Shaping an antibody Fv against a DAC domain-containing protein

The starting design was an antibody Fv that sat across a helix, a strand and neighboring loops of a DAC domain-containing protein from Gammaproteobacteria.

Target sequence: MFLNVVIDKVNKGLPIGFTGLGIILIDEEIGSLPVSPLLSEIGFQSKLSDAKKIVDFLFSISNVTDERHDGFHIVSQKKGLSKISQYFSPTIPQDFNGTVFDVGARYRTAQYGSLYENVTSVIVVSQKGQISVAKDGCVELIVE

Starting design: VH: EVQLVESGGGLVKPGGSLKLSCAASGFSFSEKWMSWVRQTPEKRLEWVAMIYSSGSKTYYPDSVKGRFTISRDNAKNTLYLQMSSLRSEDTAMYYCARLNVLSKNNYWGQGTLVTVSA VL: DIQMTQSPASQSASLGESVTITCLASQTISDLLAWYQQKPGKSPQLLIYAADNLGDGVPSRFSGSGSGTKFSFKISSLQAEDFVSYYCQQMSLPSITFGGGTKLEIK

Predicted complex (target, then binder):
Amino acid sequence: MFLNVVIDKVNKGLPIGFTGLGIILIDEEIGSLPVSPLLSEIGFQSKLSDAKKIVDFLFSISNVTDERHDGFHIVSQKKGLSKISQYFSPTIPQDFNGTVFDVGARYRTAQYGSLYENVTSVIVVSQKGQISVAKDGCVELIVE
Amino acid sequence: EVQLVESGGGLVKPGGSLKLSCAASGFSFSEKWMSWVRQTPEKRLEWVAMIYSSGSKTYYPDSVKGRFTISRDNAKNTLYLQMSSLRSEDTAMYYCARLNVLSKNNYWGQGTLVTVSA
Amino acid sequence: DIQMTQSPASQSASLGESVTITCLASQTISDLLAWYQQKPGKSPQLLIYAADNLGDGVPSRFSGSGSGTKFSFKISSLQAEDFVSYYCQQMSLPSITFGGGTKLEIK
Repeated sequence: MFLNVVIDKVNKGLPIGFTGLGIILIDEEIGSLPVSPLLSEIGFQSKLSDAKKIVDFLFSISNVTDERHDGFHIVSQKKGLSKISQYFSPTIPQDFNGTVFDVGARYRTAQYGSLYENVTSVIVVSQKGQISVAKDGCVELIVE
Repeated sequence: EVQLVESGGGLVKPGGSLKLSCAASGFSFSEKWMSWVRQTPEKRLEWVAMIYSSGSKTYYPDSVKGRFTISRDNAKNTLYLQMSSLRSEDTAMYYCARLNVLSKNNYWGQGTLVTVSA
Repeated sequence: DIQMTQSPASQSASLGESVTITCLASQTISDLLAWYQQKPGKSPQLLIYAADNLGDGVPSRFSGSGSGTKFSFKISSLQAEDFVSYYCQQMSLPSITFGGGTKLEIK
């Protein structure tokens, strides 16, 4: 369901200057995910629970001029948008030398992050609109 | 209750072929990557194949690459290992396994014995 | 391929003693390591996951530690049922390898 909204958004055309997007999809509660904020969370409130509104918002902030574009965003299937702009640091083997913004690094982070029990999947949208989904450590290209 | 039940082991001559099956139940098999691991007579554990939950990608160590093929049927909750060009070194107990080291939910079957002998 | 060097290959000990088994990875693997127990005639059973977390129902006398390349597995106050074989496993996908095993024997 949520993935289909992301696919539909990409098919309607990417915003100019789109930076790509990483989404950690969880069932209900964040739990003990290996995340930490990239930005101050003082005063942050989100009531977005509708999938289309969440996706529209996340695409709208995915621009180099918006500091919220960075990192991974956390969406609860039951509670909606939970956090934005998180540094996602799952356990990864040390051959990884990239940053969060490296295309290879983002996908490997998604791969290993999807092995955590409370993560349903991790969705990665590239700057050019490719969509990959990591589920149970299995990374699959859904949209080219 | 999680169960992994291997079958299809037996005696085969060098150069022969054999297909192993593993019936899975008690967990979301179609959502999990799966593997085959063998235990040699010397009691060494060797991973021999891994397959993505969808079946879209497979991986093998060099020792069996080109000779072994892992596959799955998610509608039947069954994992397979097709073995070809068998050698005496392939003699082992073969286990169907779910081996995510980040999870307490790791499962092994009881194994099926493959003996490669002239 | 990532090689796992497990030592010792065998160890004798008495009831009530403590033993430590080590695994060395040929390159850093963070916490991506599990420990298994294997009783004769049985398949391996998970004891420790993510280097230092006990599996369900595993007695607290078992513990794991380490990160990176060096990992230790300790059994405190050995019981009769503990004199079996132990293996480590790494998971640096798609690479999966096991240590050579340690057979624990009663003195």

Numbering ran sequentially along each chain; binder residues are labeled heavy-chain or light-chain, and unlabeled ones belong to the target. The heavy chain lay along the target's D136 to E140 stretch and reached helical L115, while the light chain covered the T91 to Q94 loop and helical Y112. All structures and binding outcomes here were computed from models, not measured. Each candidate was built on and compared with the best design so far, the baseline.

1. The first candidate combined heavy-chain Y52→S and R98→K with light-chain S30→R. The tyrosine had rested against C138 and V139, the arginine had formed a salt bridge with D136, and the serine had touched T91 and hydrogen-bonded to the I92 backbone. Predicted affinity fell sharply, and no reliable binding arrangement emerged. Losing the ring or altering the salt bridge could have been responsible.

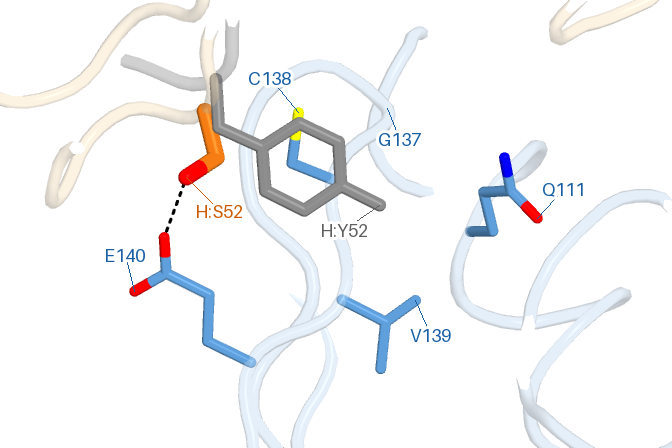
Heavy-chain Y52→S near Q111, C138 and V139, with the old side chain gray, the new one orange and the target's residues blue. Only one of the repeated predictions is pictured each time, with dashes for its possible hydrogen bonds; some don't hold up in repeat predictions, and the text doesn't count them.

2. Next came heavy-chain L102→K, at a CDR-H3 contact with L115, and light-chain T28→N, at a contact with Q94. The pair was predicted to be strongly deleterious, leaving the Fv's placement uncertain. A charged lysine was plausibly a poor partner for the target's leucine.

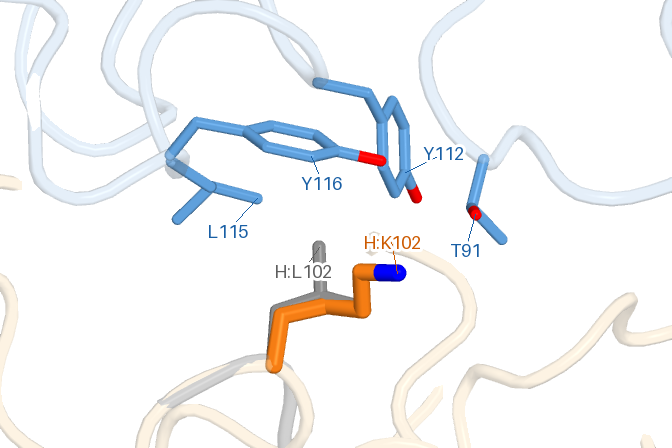
Heavy-chain L102→K, overlaid on the baseline pose, near Y112, L115 and Y116.

3. Heavy-chain W33→F and Y59→F were tried together. The CDR-H1 tryptophan had lain against D136 and C138, its backbone hydrogen-bonded to D136; the tyrosine had no lasting target contact. Computed binding went up, and this became the baseline. The smaller ring kept D136 but left C138, while heavy-chain E31 reached K135, and heavy-chain N100 and light-chain M91 reached L115. Less bulk may have let neighboring loops settle closer, though neither change was tested alone.

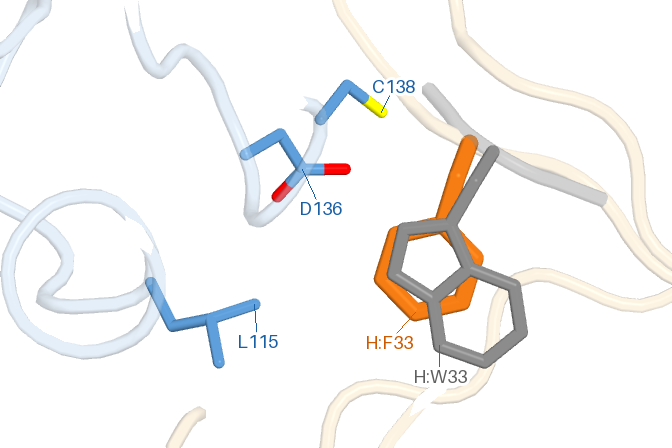
Heavy-chain W33→F beside L115, D136 and C138.

4. This candidate carried heavy-chain Y52→S and S53→L with light-chain S92→W. The old residues had, respectively, leaned on C138, grazed K135 and C138, and met P93. The modelled interface deteriorated badly, with no dependable docking. Removing the tyrosine was again a suspect, as was crowding from two larger side chains.

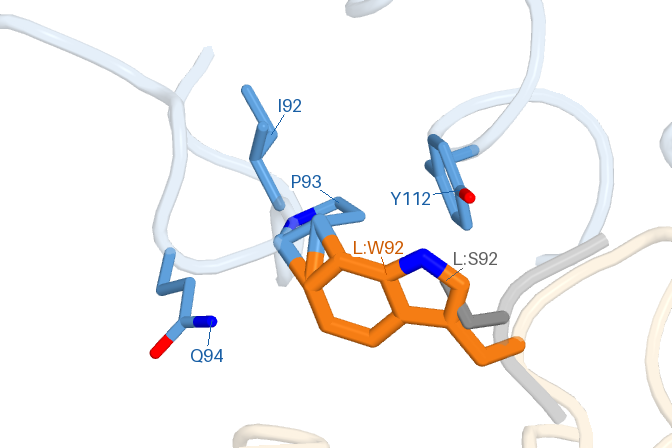
Light-chain S92→W near P93, Q94 and Y112.

5. Heavy-chain S54→T altered a hydrogen-bond partner of E140, and heavy-chain N100→D replaced a residue that touched L115 and hydrogen-bonded to its backbone. Together they were predicted to destabilize the complex severely, and its geometry was unresolved. Aspartate cannot donate a hydrogen bond as asparagine does, and its charge may have repelled nearby D136.

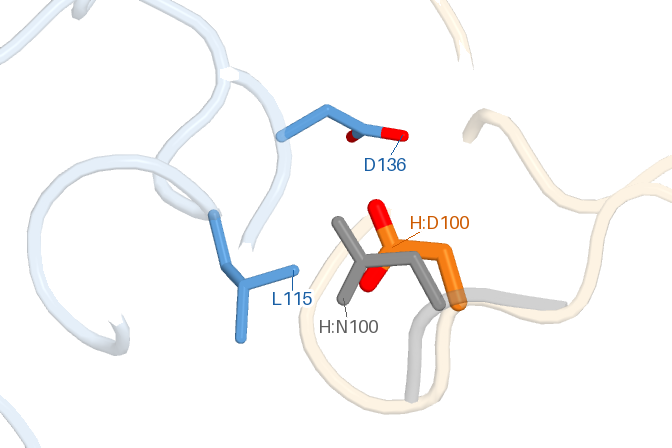
Heavy-chain N100→D, overlaid on the baseline pose, near L115 and D136.

6. Heavy-chain F33→W restored tryptophan against D136, alongside heavy-chain G55→A at a position without a stable target contact. Predicted affinity fell. The tryptophan regained C138 and added a hydrogen bond to the D136 backbone, but light-chain M91 lost L115. The large ring may have gained locally at a cost elsewhere, or alanine may have strained CDR-H2.

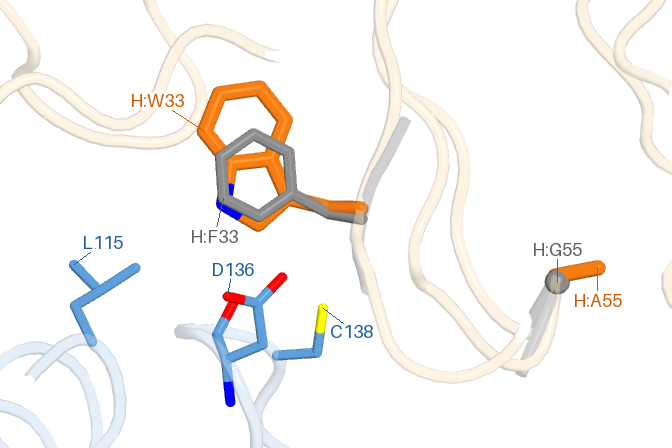
Heavy-chain F33→W and G55→A, shown with L115, D136 and C138.

7. Both changes here lay in CDR-H2: heavy-chain Y52→H at the C138 contact, and heavy-chain K57→P, where lysine had only brushed V139. Computed binding went down steeply, and no trustworthy pose was found. Histidine may have covered the strand less well than tyrosine, or proline may have distorted the loop.

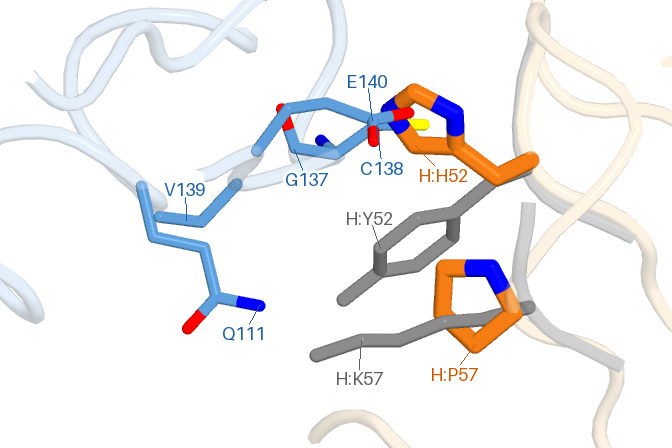
Heavy-chain Y52→H and K57→P, overlaid on the baseline pose, near Q111, C138, V139 and E140.

8. Heavy-chain F33→W, at D136, was now joined by light-chain S30→G and S92→N. The first serine had skimmed T91 through P93, and the second had rested on P93. The combination was predicted to be highly deleterious. With no credible complex to inspect, contacts could not explain the loss.

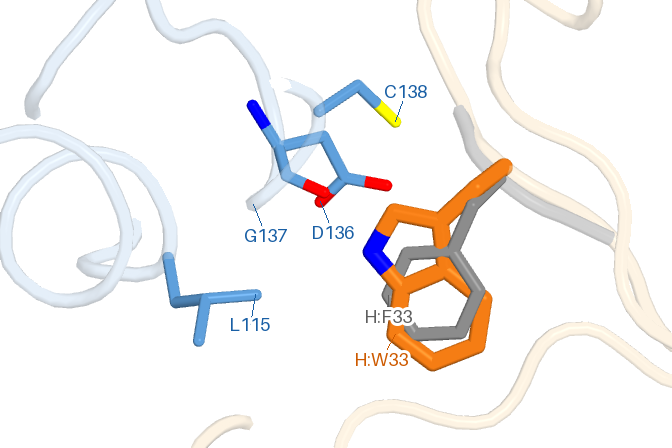
Heavy-chain F33→W, overlaid on the baseline pose, near L115, D136 and C138.

9. Heavy-chain F33→L replaced the ring against D136, and light-chain S92→T added a methyl group at the P93 contact. The modelled interface improved, and both changes entered the baseline. Leucine kept the backbone bond to D136 and shifted its packing to C138, while threonine stayed on P93. Heavy-chain Y52 regained V139, heavy-chain N100 hydrogen-bonded to D136 and light-chain D31 to T91, although heavy-chain E31 slipped off K135. A compact nonpolar side chain plausibly suited the cysteine while leaving room around D136.

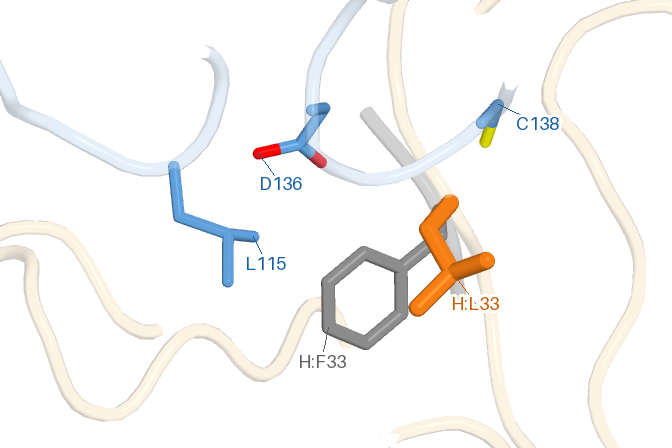
Heavy-chain F33→L beside L115, D136 and C138.

10. Heavy-chain S54→Y replaced a serine bonded to E140, and light-chain L32→M replaced a leucine nestled among T91, P93 and Y112. Predicted affinity fell a long way. Tyrosine merely lay against E140, heavy-chain S56 lost its own bond to that glutamate, and methionine missed P93. Bulk seemed to disrupt the small polar cradle around E140, and the flexible methionine may have fitted less snugly.

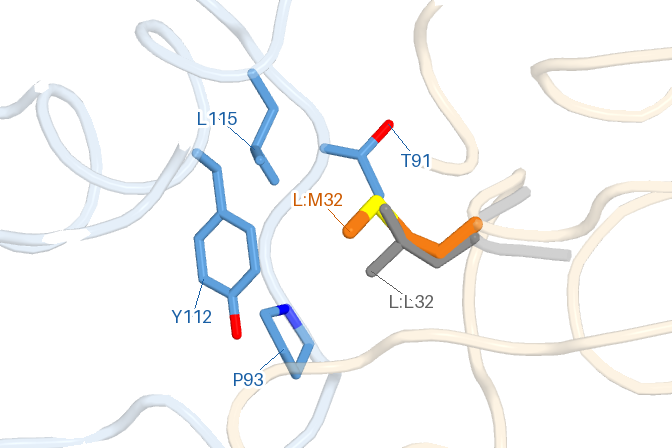
Light-chain L32→M among T91, P93, Y112 and L115.

11. Asparagine went into two positions: heavy-chain S54→N at the E140 hydrogen bond and light-chain T92→N at the P93 contact. The pair was predicted to destabilize the complex. Both kept their partners, and light-chain N92 added hydrogen bonds to R108 and Y112. However, heavy-chain S56 lost E140 and light-chain M91 lost L115, which apparently outweighed the new bonds.

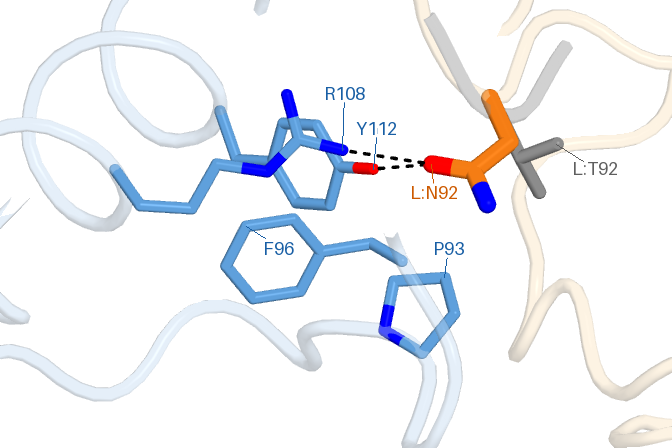
Light-chain T92→N near P93, R108 and Y112.

12. This candidate joined heavy-chain S103→R with light-chain T28→S and L93→N. The serine had hydrogen-bonded to E117 and the threonine had touched Q94; the CDR-L3 leucine had lain against L115 and G137, its backbone bonded to Y112. Computed binding went down markedly. Arginine reached the backbones of L115, Y116 and V119, but the hydrogen bonds to E117 from heavy-chain positions 103 and 105 vanished. Both new light-chain residues made only glancing contact, so lost nonpolar packing probably contributed too.

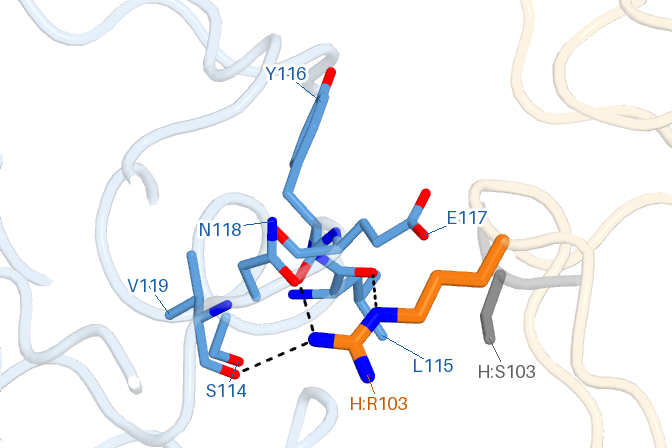
Heavy-chain S103→R near L115, Y116, E117 and V119.

13. Heavy-chain E31→F changed a residue on the fringe of K135 and D136, and light-chain L93→G removed the side chain against L115 and G137. The modelled interface deteriorated greatly. Phenylalanine stayed peripheral, while glycine lost that packing and the backbone bond to Y112, and light-chain M91 left L115. This again suggested that light-chain position 93 needed a substantial hydrophobic side chain.

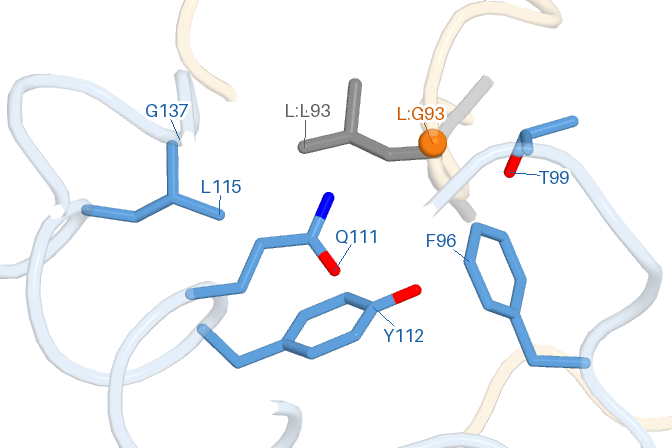
Light-chain L93→G near Q111, Y112, L115 and G137.

14. Heavy-chain N100→Q and L102→A came with light-chain S30→D. The asparagine had bridged the L115 backbone and D136, the leucine had covered L115 and Y116, and the serine had touched T91. The set was predicted to be very deleterious. Glutamine held D136 but lost L115, alanine kept its partners with less surface, and aspartate drifted toward S89 and P90. Despite new contacts elsewhere, heavy-chain N105 lost E117. The longer amide may have been unable to make the same bridge.

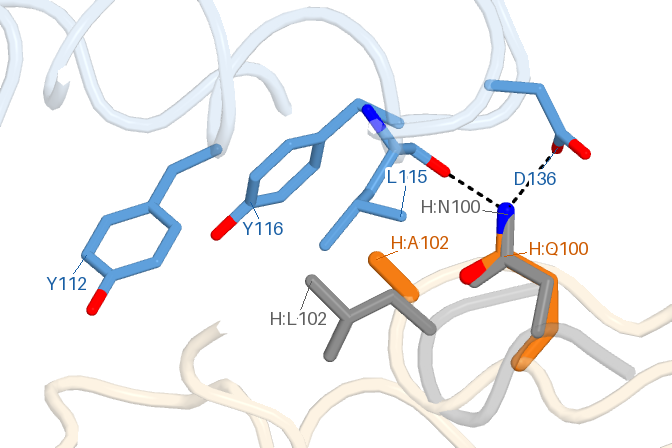
Heavy-chain L102→A and N100→Q near L115, Y116 and D136.

15. Three light-chain changes followed: S30→G at the T91 contact, L93→M against L115 and G137, and P94→K at a position with no persistent contact. Predicted affinity rose, and all three joined the baseline. Methionine spread across Q111, Y112, L115 and G137, keeping the backbone bond to Y112; glycine only grazed T91, and lysine found no partner. New hydrogen bonds linked heavy-chain Y52 to Q111, heavy-chain K104 to E117 and light-chain Q27 to Q94, while light-chain T28, D31 and M91 lost contacts. Methionine's reach may have helped, as may altered loop flexibility.

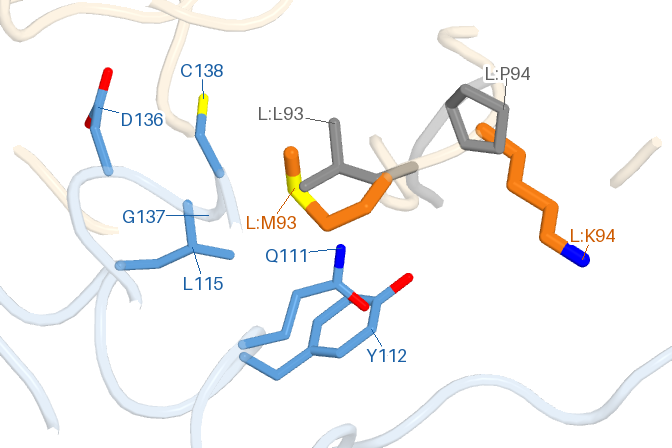
Light-chain L93→M and P94→K, shown with Q111, Y112, L115 and G137.

16. Heavy-chain L33→F and S54→N were combined with light-chain M93→L. The old residues had engaged, in turn, D136 and C138, E140, and the patch around Y112 and L115. Computed binding went down. Leucine matched methionine's contacts, but phenylalanine left C138, heavy-chain Y52 lost Q111, and neither heavy-chain N54 nor S56 bonded to E140. The heavy-chain changes therefore looked the likelier cause.

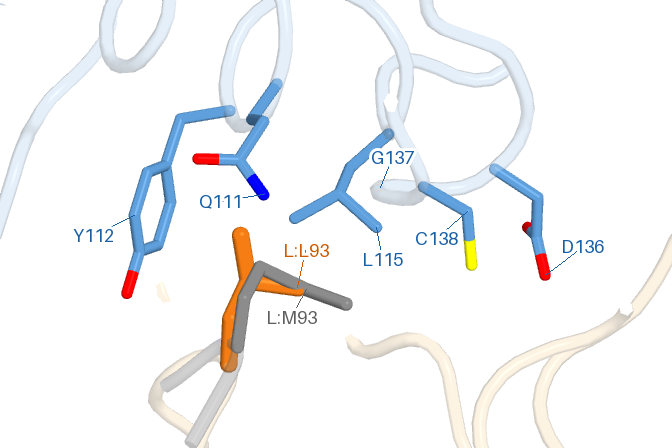
Light-chain M93→L among Q111, Y112, L115 and G137.

17. Heavy-chain S53→N and light-chain I29→G changed residues that had lightly touched C138 and T91, respectively. The pair was predicted to be about neutral, so the baseline stood. Asparagine settled against C138 and glycine remained marginal, while light-chain Q27 lost its bond to Q94. A small gain and a small loss may have cancelled.

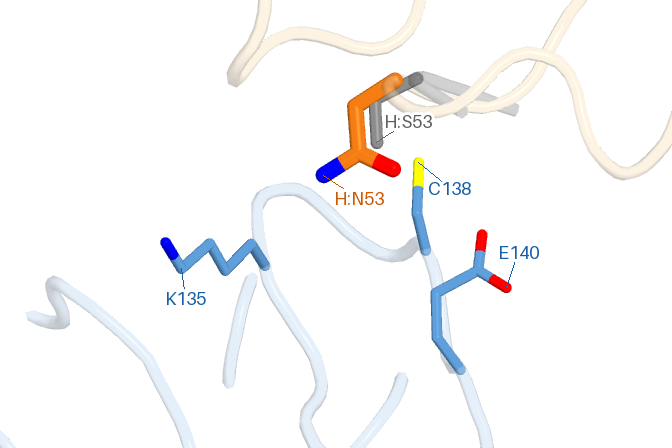
Heavy-chain S53→N near K135, C138 and E140.

The best design overall was candidate 15, with a confidently modelled interface and predicted binding far better than the start. It carried heavy-chain W33→L and Y59→F, and light-chain S30→G, S92→T, L93→M and P94→K.

Final design: VH: EVQLVESGGGLVKPGGSLKLSCAASGFSFSEKLMSWVRQTPEKRLEWVAMIYSSGSKTFYPDSVKGRFTISRDNAKNTLYLQMSSLRSEDTAMYYCARLNVLSKNNYWGQGTLVTVSA VL: DIQMTQSPASQSASLGESVTITCLASQTIGDLLAWYQQKPGKSPQLLIYAADNLGDGVPSRFSGSGSGTKFSFKISSLQAEDFVSYYCQQMTMKSITFGGGTKLEIK

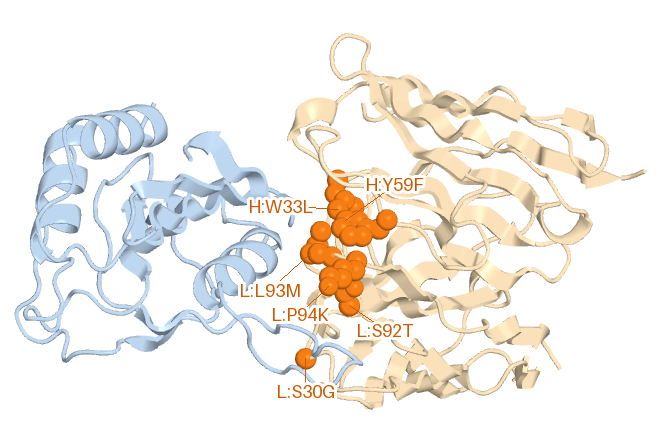
The whole final complex, with the target pale blue, the binder pale orange and side chains that differ from the start as orange spheres.

Because changes always came in groups, the preferences at each position remained inferences. The predictions favored nonpolar cover for the target's helix and adjoining loops: methionine or leucine at light-chain 93 against Y112 and L115, leucine at heavy-chain 102 over L115 and Y116, and light-chain L32 and T92 around P93. At C138, they favored a compact leucine at heavy-chain 33 and tyrosine at heavy-chain 52, which also reached Q111.

The target's acidic residues were best met by well-placed polar partners. D136 took a salt bridge from heavy-chain R98 and hydrogen bonds from heavy-chain N100 and the L33 backbone. E140 was held by heavy-chain S54 and S56, and E117 by heavy-chain S103, N105 and the K104 backbone. Nearby, heavy-chain E31 paired with K135.

The predictions argued against enlarging heavy-chain S54 or S103, replacing heavy-chain Y52 or N100, putting a charge at heavy-chain 102, or making light-chain 93 tiny or polar. New hydrogen bonds were not enough to raise predicted affinity when they came at the expense of the packing around L115 and the existing bonds to the glutamates.